Side-chain preferences of a minibinder against a Rieske domain-containing protein

The target is a Rieske domain-containing protein, of which the sequence here may represent a single domain. Its binding site consists mostly of strands, bordered by loops and helical segments, and mixes nonpolar side chains with polar groups and exposed backbone.

The target sequence is: MTWLDICALDDINLLGSRIVAGPKGDIAIFRTSDDEVFALDDRCPHKGGPLSQGLIYGKRVACPLHNWQIELESGEAVAPDVGCAHRHDVKVENGRVLLALKSMAACA

The starting design is a 93-residue minibinder: LNLDYMNLKGDNAQMIFEYVDSKDKVDPKILKELRKIGKEILKEFKKLLKENGYSKKDIKRAQFAIFAIPDKKEGKTHYFIKVFVPQKPIKIN

The predicted pose of the binder on its target:
């Protein structure tokens, strides 16, 4: 597994995101109010809305187009909606955000 | 309408405002009023961006979005107005 050094953690605001141009499309890295980081494809499973522009609320992000909520940990839409955004592995080491471009199986 | 969060530094500038309604259903009348307020907040956000040294290009890109999160447990609906400058992706080498 190859970890790519993306940015400093502090380059991502609390309740904010950073968009990375990946080989299969844009990836959004989210920073929650509890300083946790999560990475999802930057497209809502509903109609492709930009999740990076969404509202971070707890461990969820609300899409700005149709207000679907997506679980940041899994990439799965919150019931009753069904769908998923692909989740990517992300971690923080020594204040740096590291991203792995290997997708996990996100859709059940 | 309460200001929940503000950051006017870097390329992640945003402000988030919250309104809590005592009903657990999204109310279209509230959404309509929040869209009017959002337009006004966006104008003020652009002034703040200029005062904080943002380029004209970034200021022109500023947008607002409205979110509604009903909470049946509380019997309330949380509404948010977010004003922000959309980010440009970082390229990976």

All structures and outcomes are computed predictions, and none is measured in the laboratory. Each variant is built on and compared with the best design so far, called the reference, which is initially the starting design. Edits are always to the binder.

The first variant changes Phe84 to Met on strand 4, where the ring rests against target Gln53. With this edit, the predicted verdict for binding is essentially no change, and the reference stands. Methionine still meets Gln53, suggesting that this contact does not require an aromatic ring.

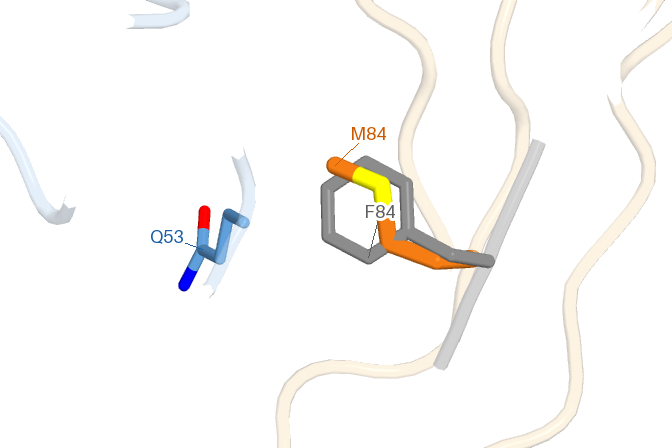
Phe84 to Met beside target Gln53, with the old side chain gray, the new one orange and target residues blue. Only one of the repeated predictions is pictured each time, with dashes for its possible hydrogen bonds; the discussion ignores those that don't recur across predictions.

Gln87 to Tyr alters a loop residue that hydrogen-bonds to target Ser17 and touches Ile19. Against the reference, the variant is predicted to bind more weakly and is set aside. Tyrosine keeps Ile19 and reaches target Gln53 but gives up the Ser17 bonds, which the slimmer amide is probably better shaped to make.

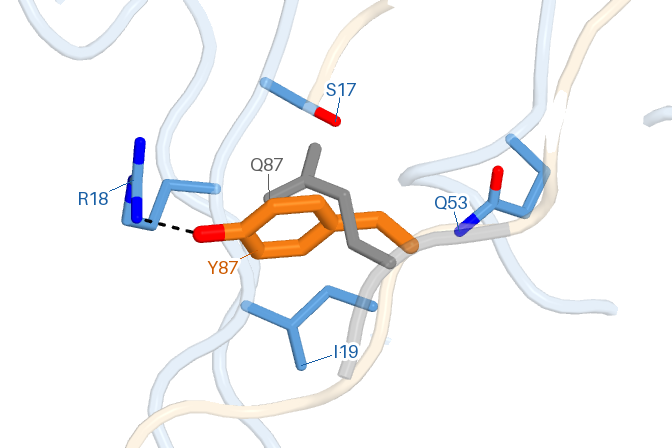
Gln87 to Tyr with target Ser17, Arg18, Ile19 and Gln53.

Phe67 to Arg replaces a strand 3 ring that covers target Gly54, Leu55, Ala62 and Pro64. The variant shows poorer predicted binding and is dropped. Arginine retains Leu55 and Pro64, bonding to the latter's backbone, but leaves Gly54 and Ala62. A flexible, charged chain seems ill suited to this nonpolar patch.

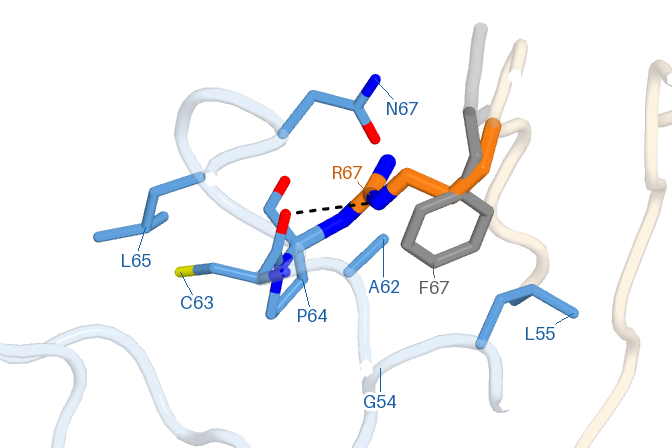
Phe67 to Arg among target Gly54, Leu55, Ala62 and Pro64.

Ile90 to Gln changes a loop residue that leans on target Arg18 and pairs its backbone with target Ile19 and Ala21. Here predicted binding is up, and the variant becomes the reference. Glutamine preserves the pairing and adds hydrogen bonds to Arg18 and the backbone of target Ile6, plausibly satisfying polar groups that isoleucine cannot.

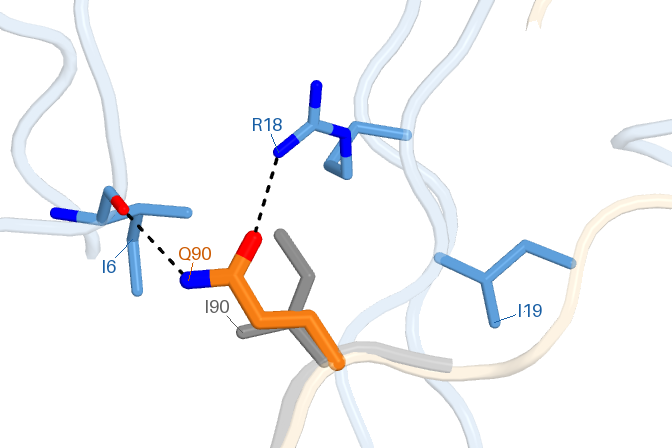
Ile90 to Gln with target Ile6, Arg18 and Ile19.

His78 to Trp and Lys82 to Glu come together on strand 4. The histidine only grazes target Tyr57, while the lysine hydrogen-bonds to the backbone of target Gln53 and Gly54. With both edits, the predicted verdict is a large impairment, and neither is kept. Tryptophan finds no lasting partner, and glutamate merely brushes Gln53. A carboxylate cannot donate hydrogen bonds to backbone carbonyls, which is a likely cause, although the tryptophan may contribute.

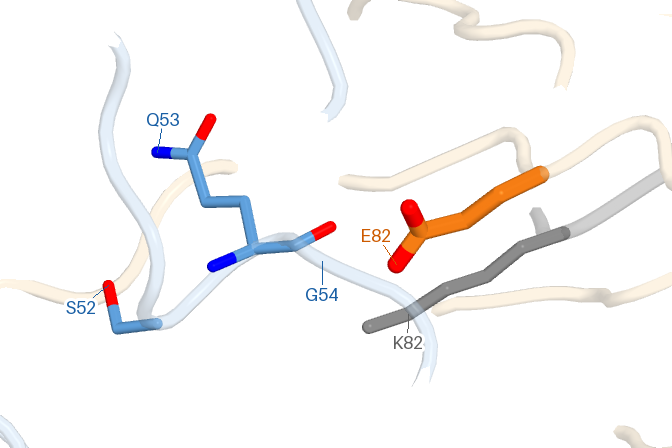
Lys82 to Glu near target Ser52, Gln53 and Gly54.

Gln14 to Met, on strand 2, accompanies Ile69 to Met, on strand 3. The glutamine bonds to the backbone of target Leu15, and the isoleucine lies against target Tyr57. The variant is expected to bind more weakly than the reference, which stays. Met69 adds target Leu55, but Met14 only skims the surface, so the lost hydrogen bond may outweigh the extra packing.

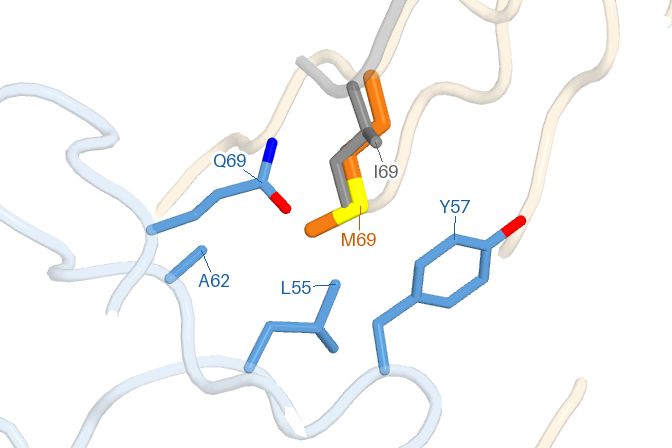
Ile69 to Met with target Leu55, Tyr57, Ala62 and Gln69.

Phe67 to Ser and Ala68 to Leu alter the ring on the nonpolar patch and its neighbour, whose backbone bonds to target Asn67. This variant shows poorer modelled binding and is discarded. Leu68 keeps that bond and adds packing against Asn67, but Ser67 reaches only target Leu55. Uncovering the patch probably costs more than leucine returns.

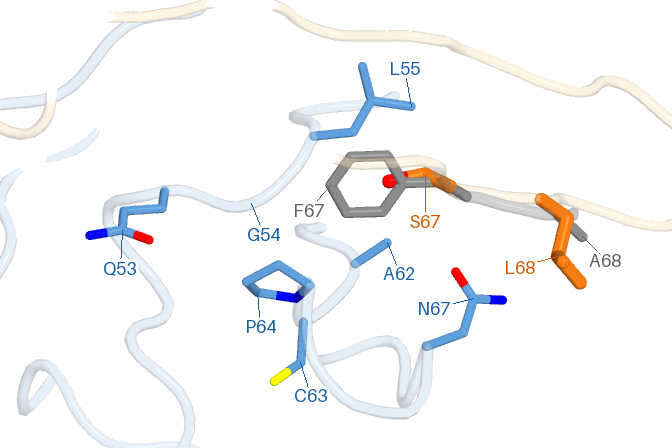
Phe67 to Ser and Ala68 to Leu with target Gly54, Leu55, Pro64 and Asn67.

Pro89 to Asn and Gln90 to Phe change adjacent loop residues. The proline sits against target Ile19, Ala21 and Asp26, and the glutamine bonds to target Ile6, Arg18, Ile19 and Ala21. The computed call is that binding is about flat, so the reference holds. Asn89 has no stable contact and the backbone pairing disappears, while Phe90 settles against target Ile19, Pro50 and Gln53. Binder Gln87 also gains hydrogen bonds, so the loop apparently trades one arrangement for a comparable one.

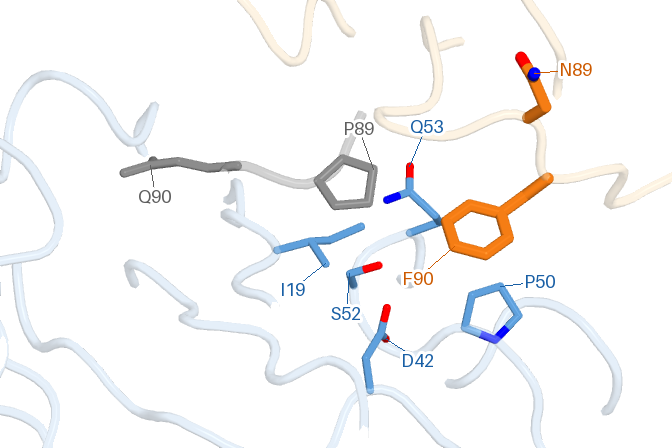
Pro89 to Asn and Gln90 to Phe near target Ile19, Pro50 and Gln53, with the old binder laid onto the new pose.

Tyr5 to Gln, on strand 1, is paired with Ala68 to Pro. The tyrosine bonds to the backbone of target Leu14 and touches Leu15, while the alanine's backbone bonds to target Asn67. With these edits, the predicted verdict is improvement, and both are carried forward. Gln5 keeps the Leu14 bond but leaves Leu15, Pro68 keeps its bond and nestles against Asn67, and binder Ile69 gains target Leu55. Proline may steady the backbone in a favorable shape, but the two edits are not separated.

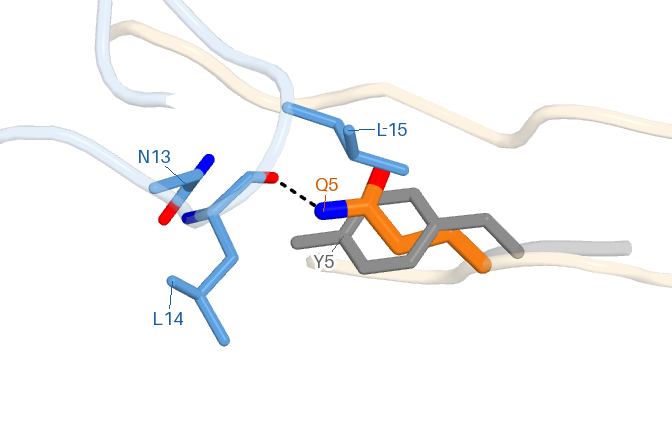
Tyr5 to Gln beside target Asn13, Leu14 and Leu15.

Phe84 to Ser and Ile92 to Leu replace the ring beside target Gln53 and a loop residue touching target Leu4 and Val20. Variant and reference are predicted to bind about equally, and the reference remains. Ser84 falls out of contact, whereas Leu92 adds target Ala21 and Leu101. Binder Gln63 and Pro86 now engage Gln53, perhaps compensating for the missing ring.

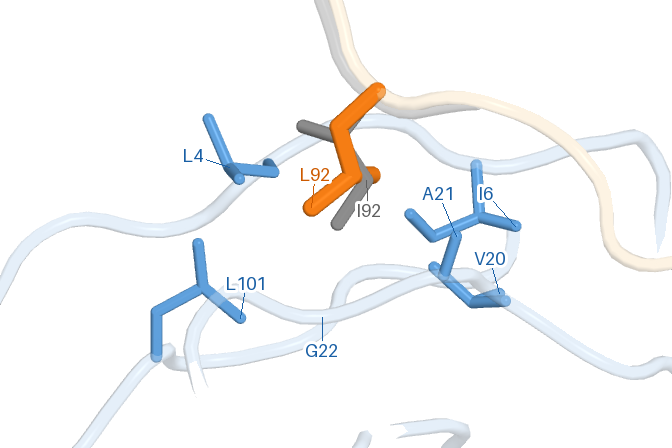
Ile92 to Leu among target Leu4, Val20, Ala21 and Leu101.

Asp71 to Glu lengthens a strand 3 residue that scarcely reaches target Tyr57. The variant shows essentially unchanged predicted binding and is not retained. Glutamate both hydrogen-bonds to Tyr57 and lies against it. The new bond may do little more than replace bonds to water.

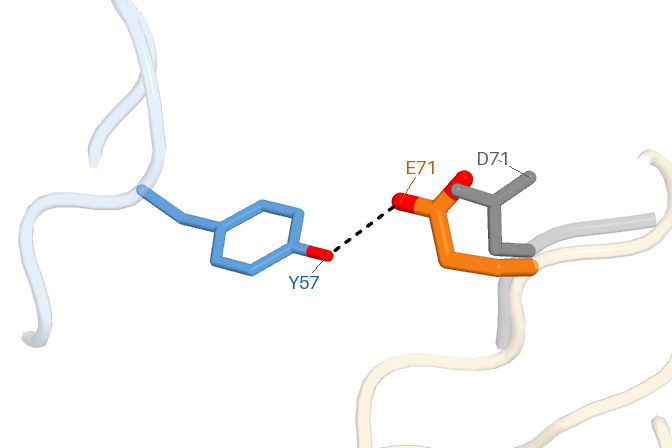
Asp71 to Glu beside target Tyr57.

Asp4 to Val and Phe84 to Leu change a strand 1 residue with no persistent target contact and the ring against target Gln53. The call is that predicted binding is up, and both edits enter the reference. Val4 lightly brushes target Leu15, and Leu84 keeps Gln53. Elsewhere hydrogen bonds are both gained and lost, with binder Gln90 releasing target Arg18. The contacts do not clearly explain the gain.

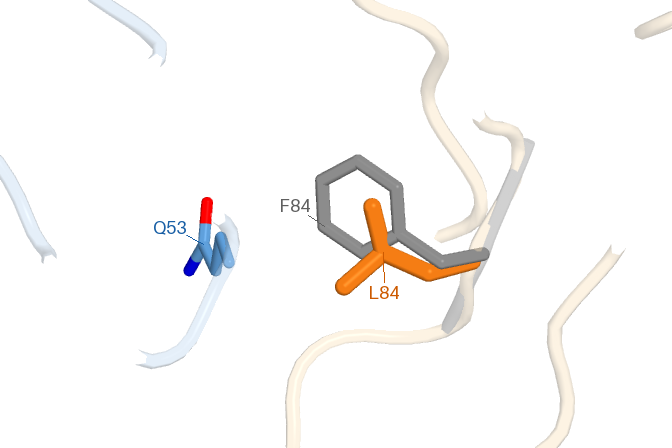
Phe84 to Leu beside target Gln53.

Phe80 to Leu is combined with Pro89 to Leu. The strand 4 ring spans target Leu55 and Tyr57, and the proline meets target Ile19, Ala21 and Asp26. When both are introduced, binding is predicted to be greatly impaired, and the reference stands. Leu80 loses Tyr57 and Leu89 loses Ala21. Since Pro89 is replaced without net cost in an earlier pair, the missing ring is the likelier cause, though this is not isolated.

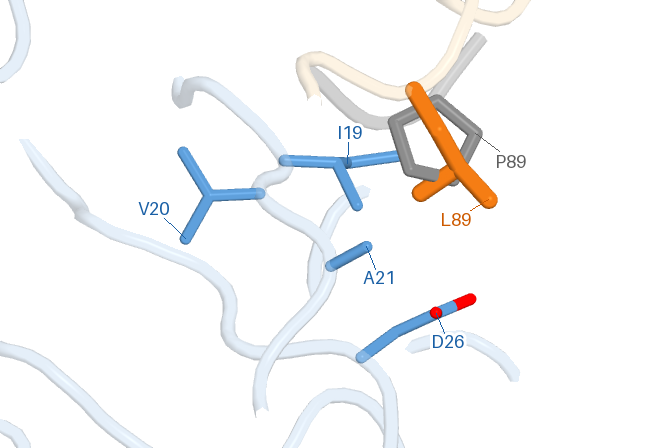
Pro89 to Leu with target Ile19, Val20, Ala21 and Asp26.

Leu84 to Phe and Gln90 to Ile restore two starting residues. The leucine touches target Gln53, and the glutamine side chain bonds to the backbone of target Ile6. The variant is expected to bind about as well as the reference, which is kept. Phe84 meets Gln53, and Ile90 returns to target Arg18 with its backbone pairing intact. Glutamine's earlier advantage may depend on the Arg18 bond, absent from this reference, or the edits may offset each other.

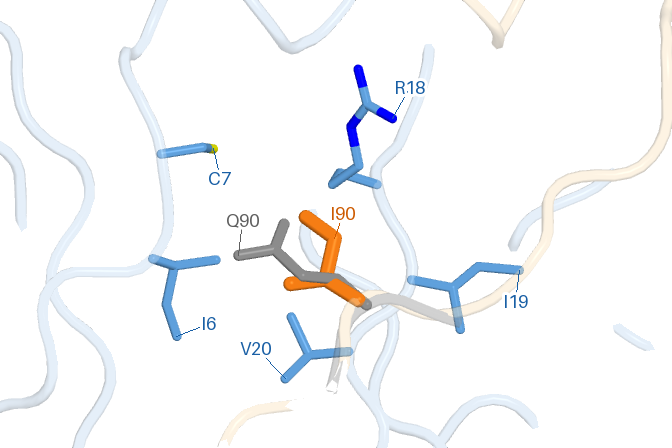
Gln90 to Ile with target Ile6, Arg18 and Ile19.

Ala65 to Tyr comes with Leu84 to Phe. The strand 3 alanine only just reaches target Pro64, and the leucine rests on target Gln53. The variant shows better predicted binding and becomes the reference. Tyr65 lies against both residues and hydrogen-bonds to Gln53, while Phe84 maintains its predecessor's contact. Tyrosine plausibly fills space that alanine leaves open, although a contribution from Phe84 cannot be excluded.

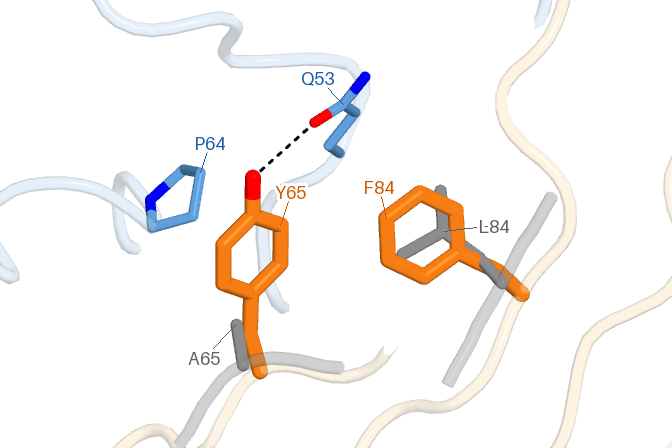
Ala65 to Tyr and Leu84 to Phe with target Gln53 and Pro64.

Phe67 to Ile and Gln87 to Arg replace the ring on the nonpolar patch and an amide now bonded to the backbone of target Ser17 and Ile19. Here predicted binding is sharply down, and neither edit is kept. Ile67 touches only target Leu55, and Arg87 hardly meets Ile19. Each position also suffers when edited alone to another residue, so both losses probably matter.

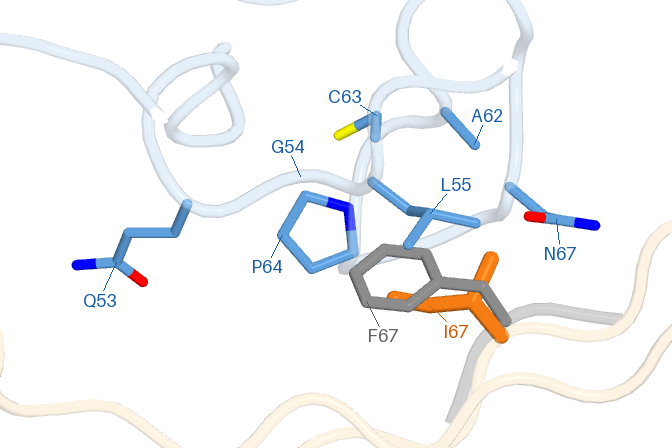
Phe67 to Ile among target Gly54, Leu55, Ala62 and Pro64.

The best design overall carries Asp4 to Val, Tyr5 to Gln, Ala65 to Tyr, Ala68 to Pro and Ile90 to Gln. Its predicted binding is far better than that of the starting design, and its interface is modelled with confidence.

Its sequence is: LNLVQMNLKGDNAQMIFEYVDSKDKVDPKILKELRKIGKEILKEFKKLLKENGYSKKDIKRAQFYIFPIPDKKEGKTHYFIKVFVPQKPQKIN

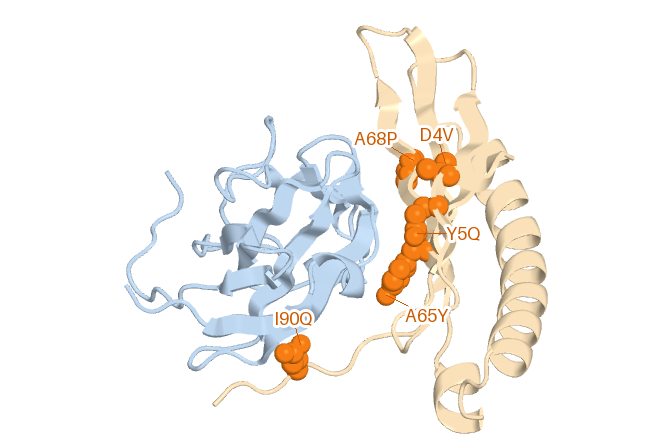
The final complex, with the target pale blue, the binder pale orange and side chains that differ from the start as orange spheres.

The predictions favor a binder whose strands 3 and 4 cover the nonpolar surface around target Leu55, Tyr57, Ala62 and Pro64. Binder Phe67 has the clearest support, as no charged, small or branched replacement matches it, and an aromatic ring at position 80 also appears important. Around this core, they favor hydrogen-bond donors facing the target backbone: binder Gln87 and, on the evidence of paired edits, Lys82 and Gln14. Gln90 helps in at least one setting, while Tyr65, Pro68, Gln5 and Val4 are each supported only as part of a pair.

Binder positions 71, 84 and 92 appear tolerant of the substitutions tried, and extra contacts there do not necessarily improve predicted binding. The predictions argue against removing the rings at 67 and 80, placing an acid at 82, or exchanging the amides at 14 and 87 for side chains that lose their bonds to the target backbone.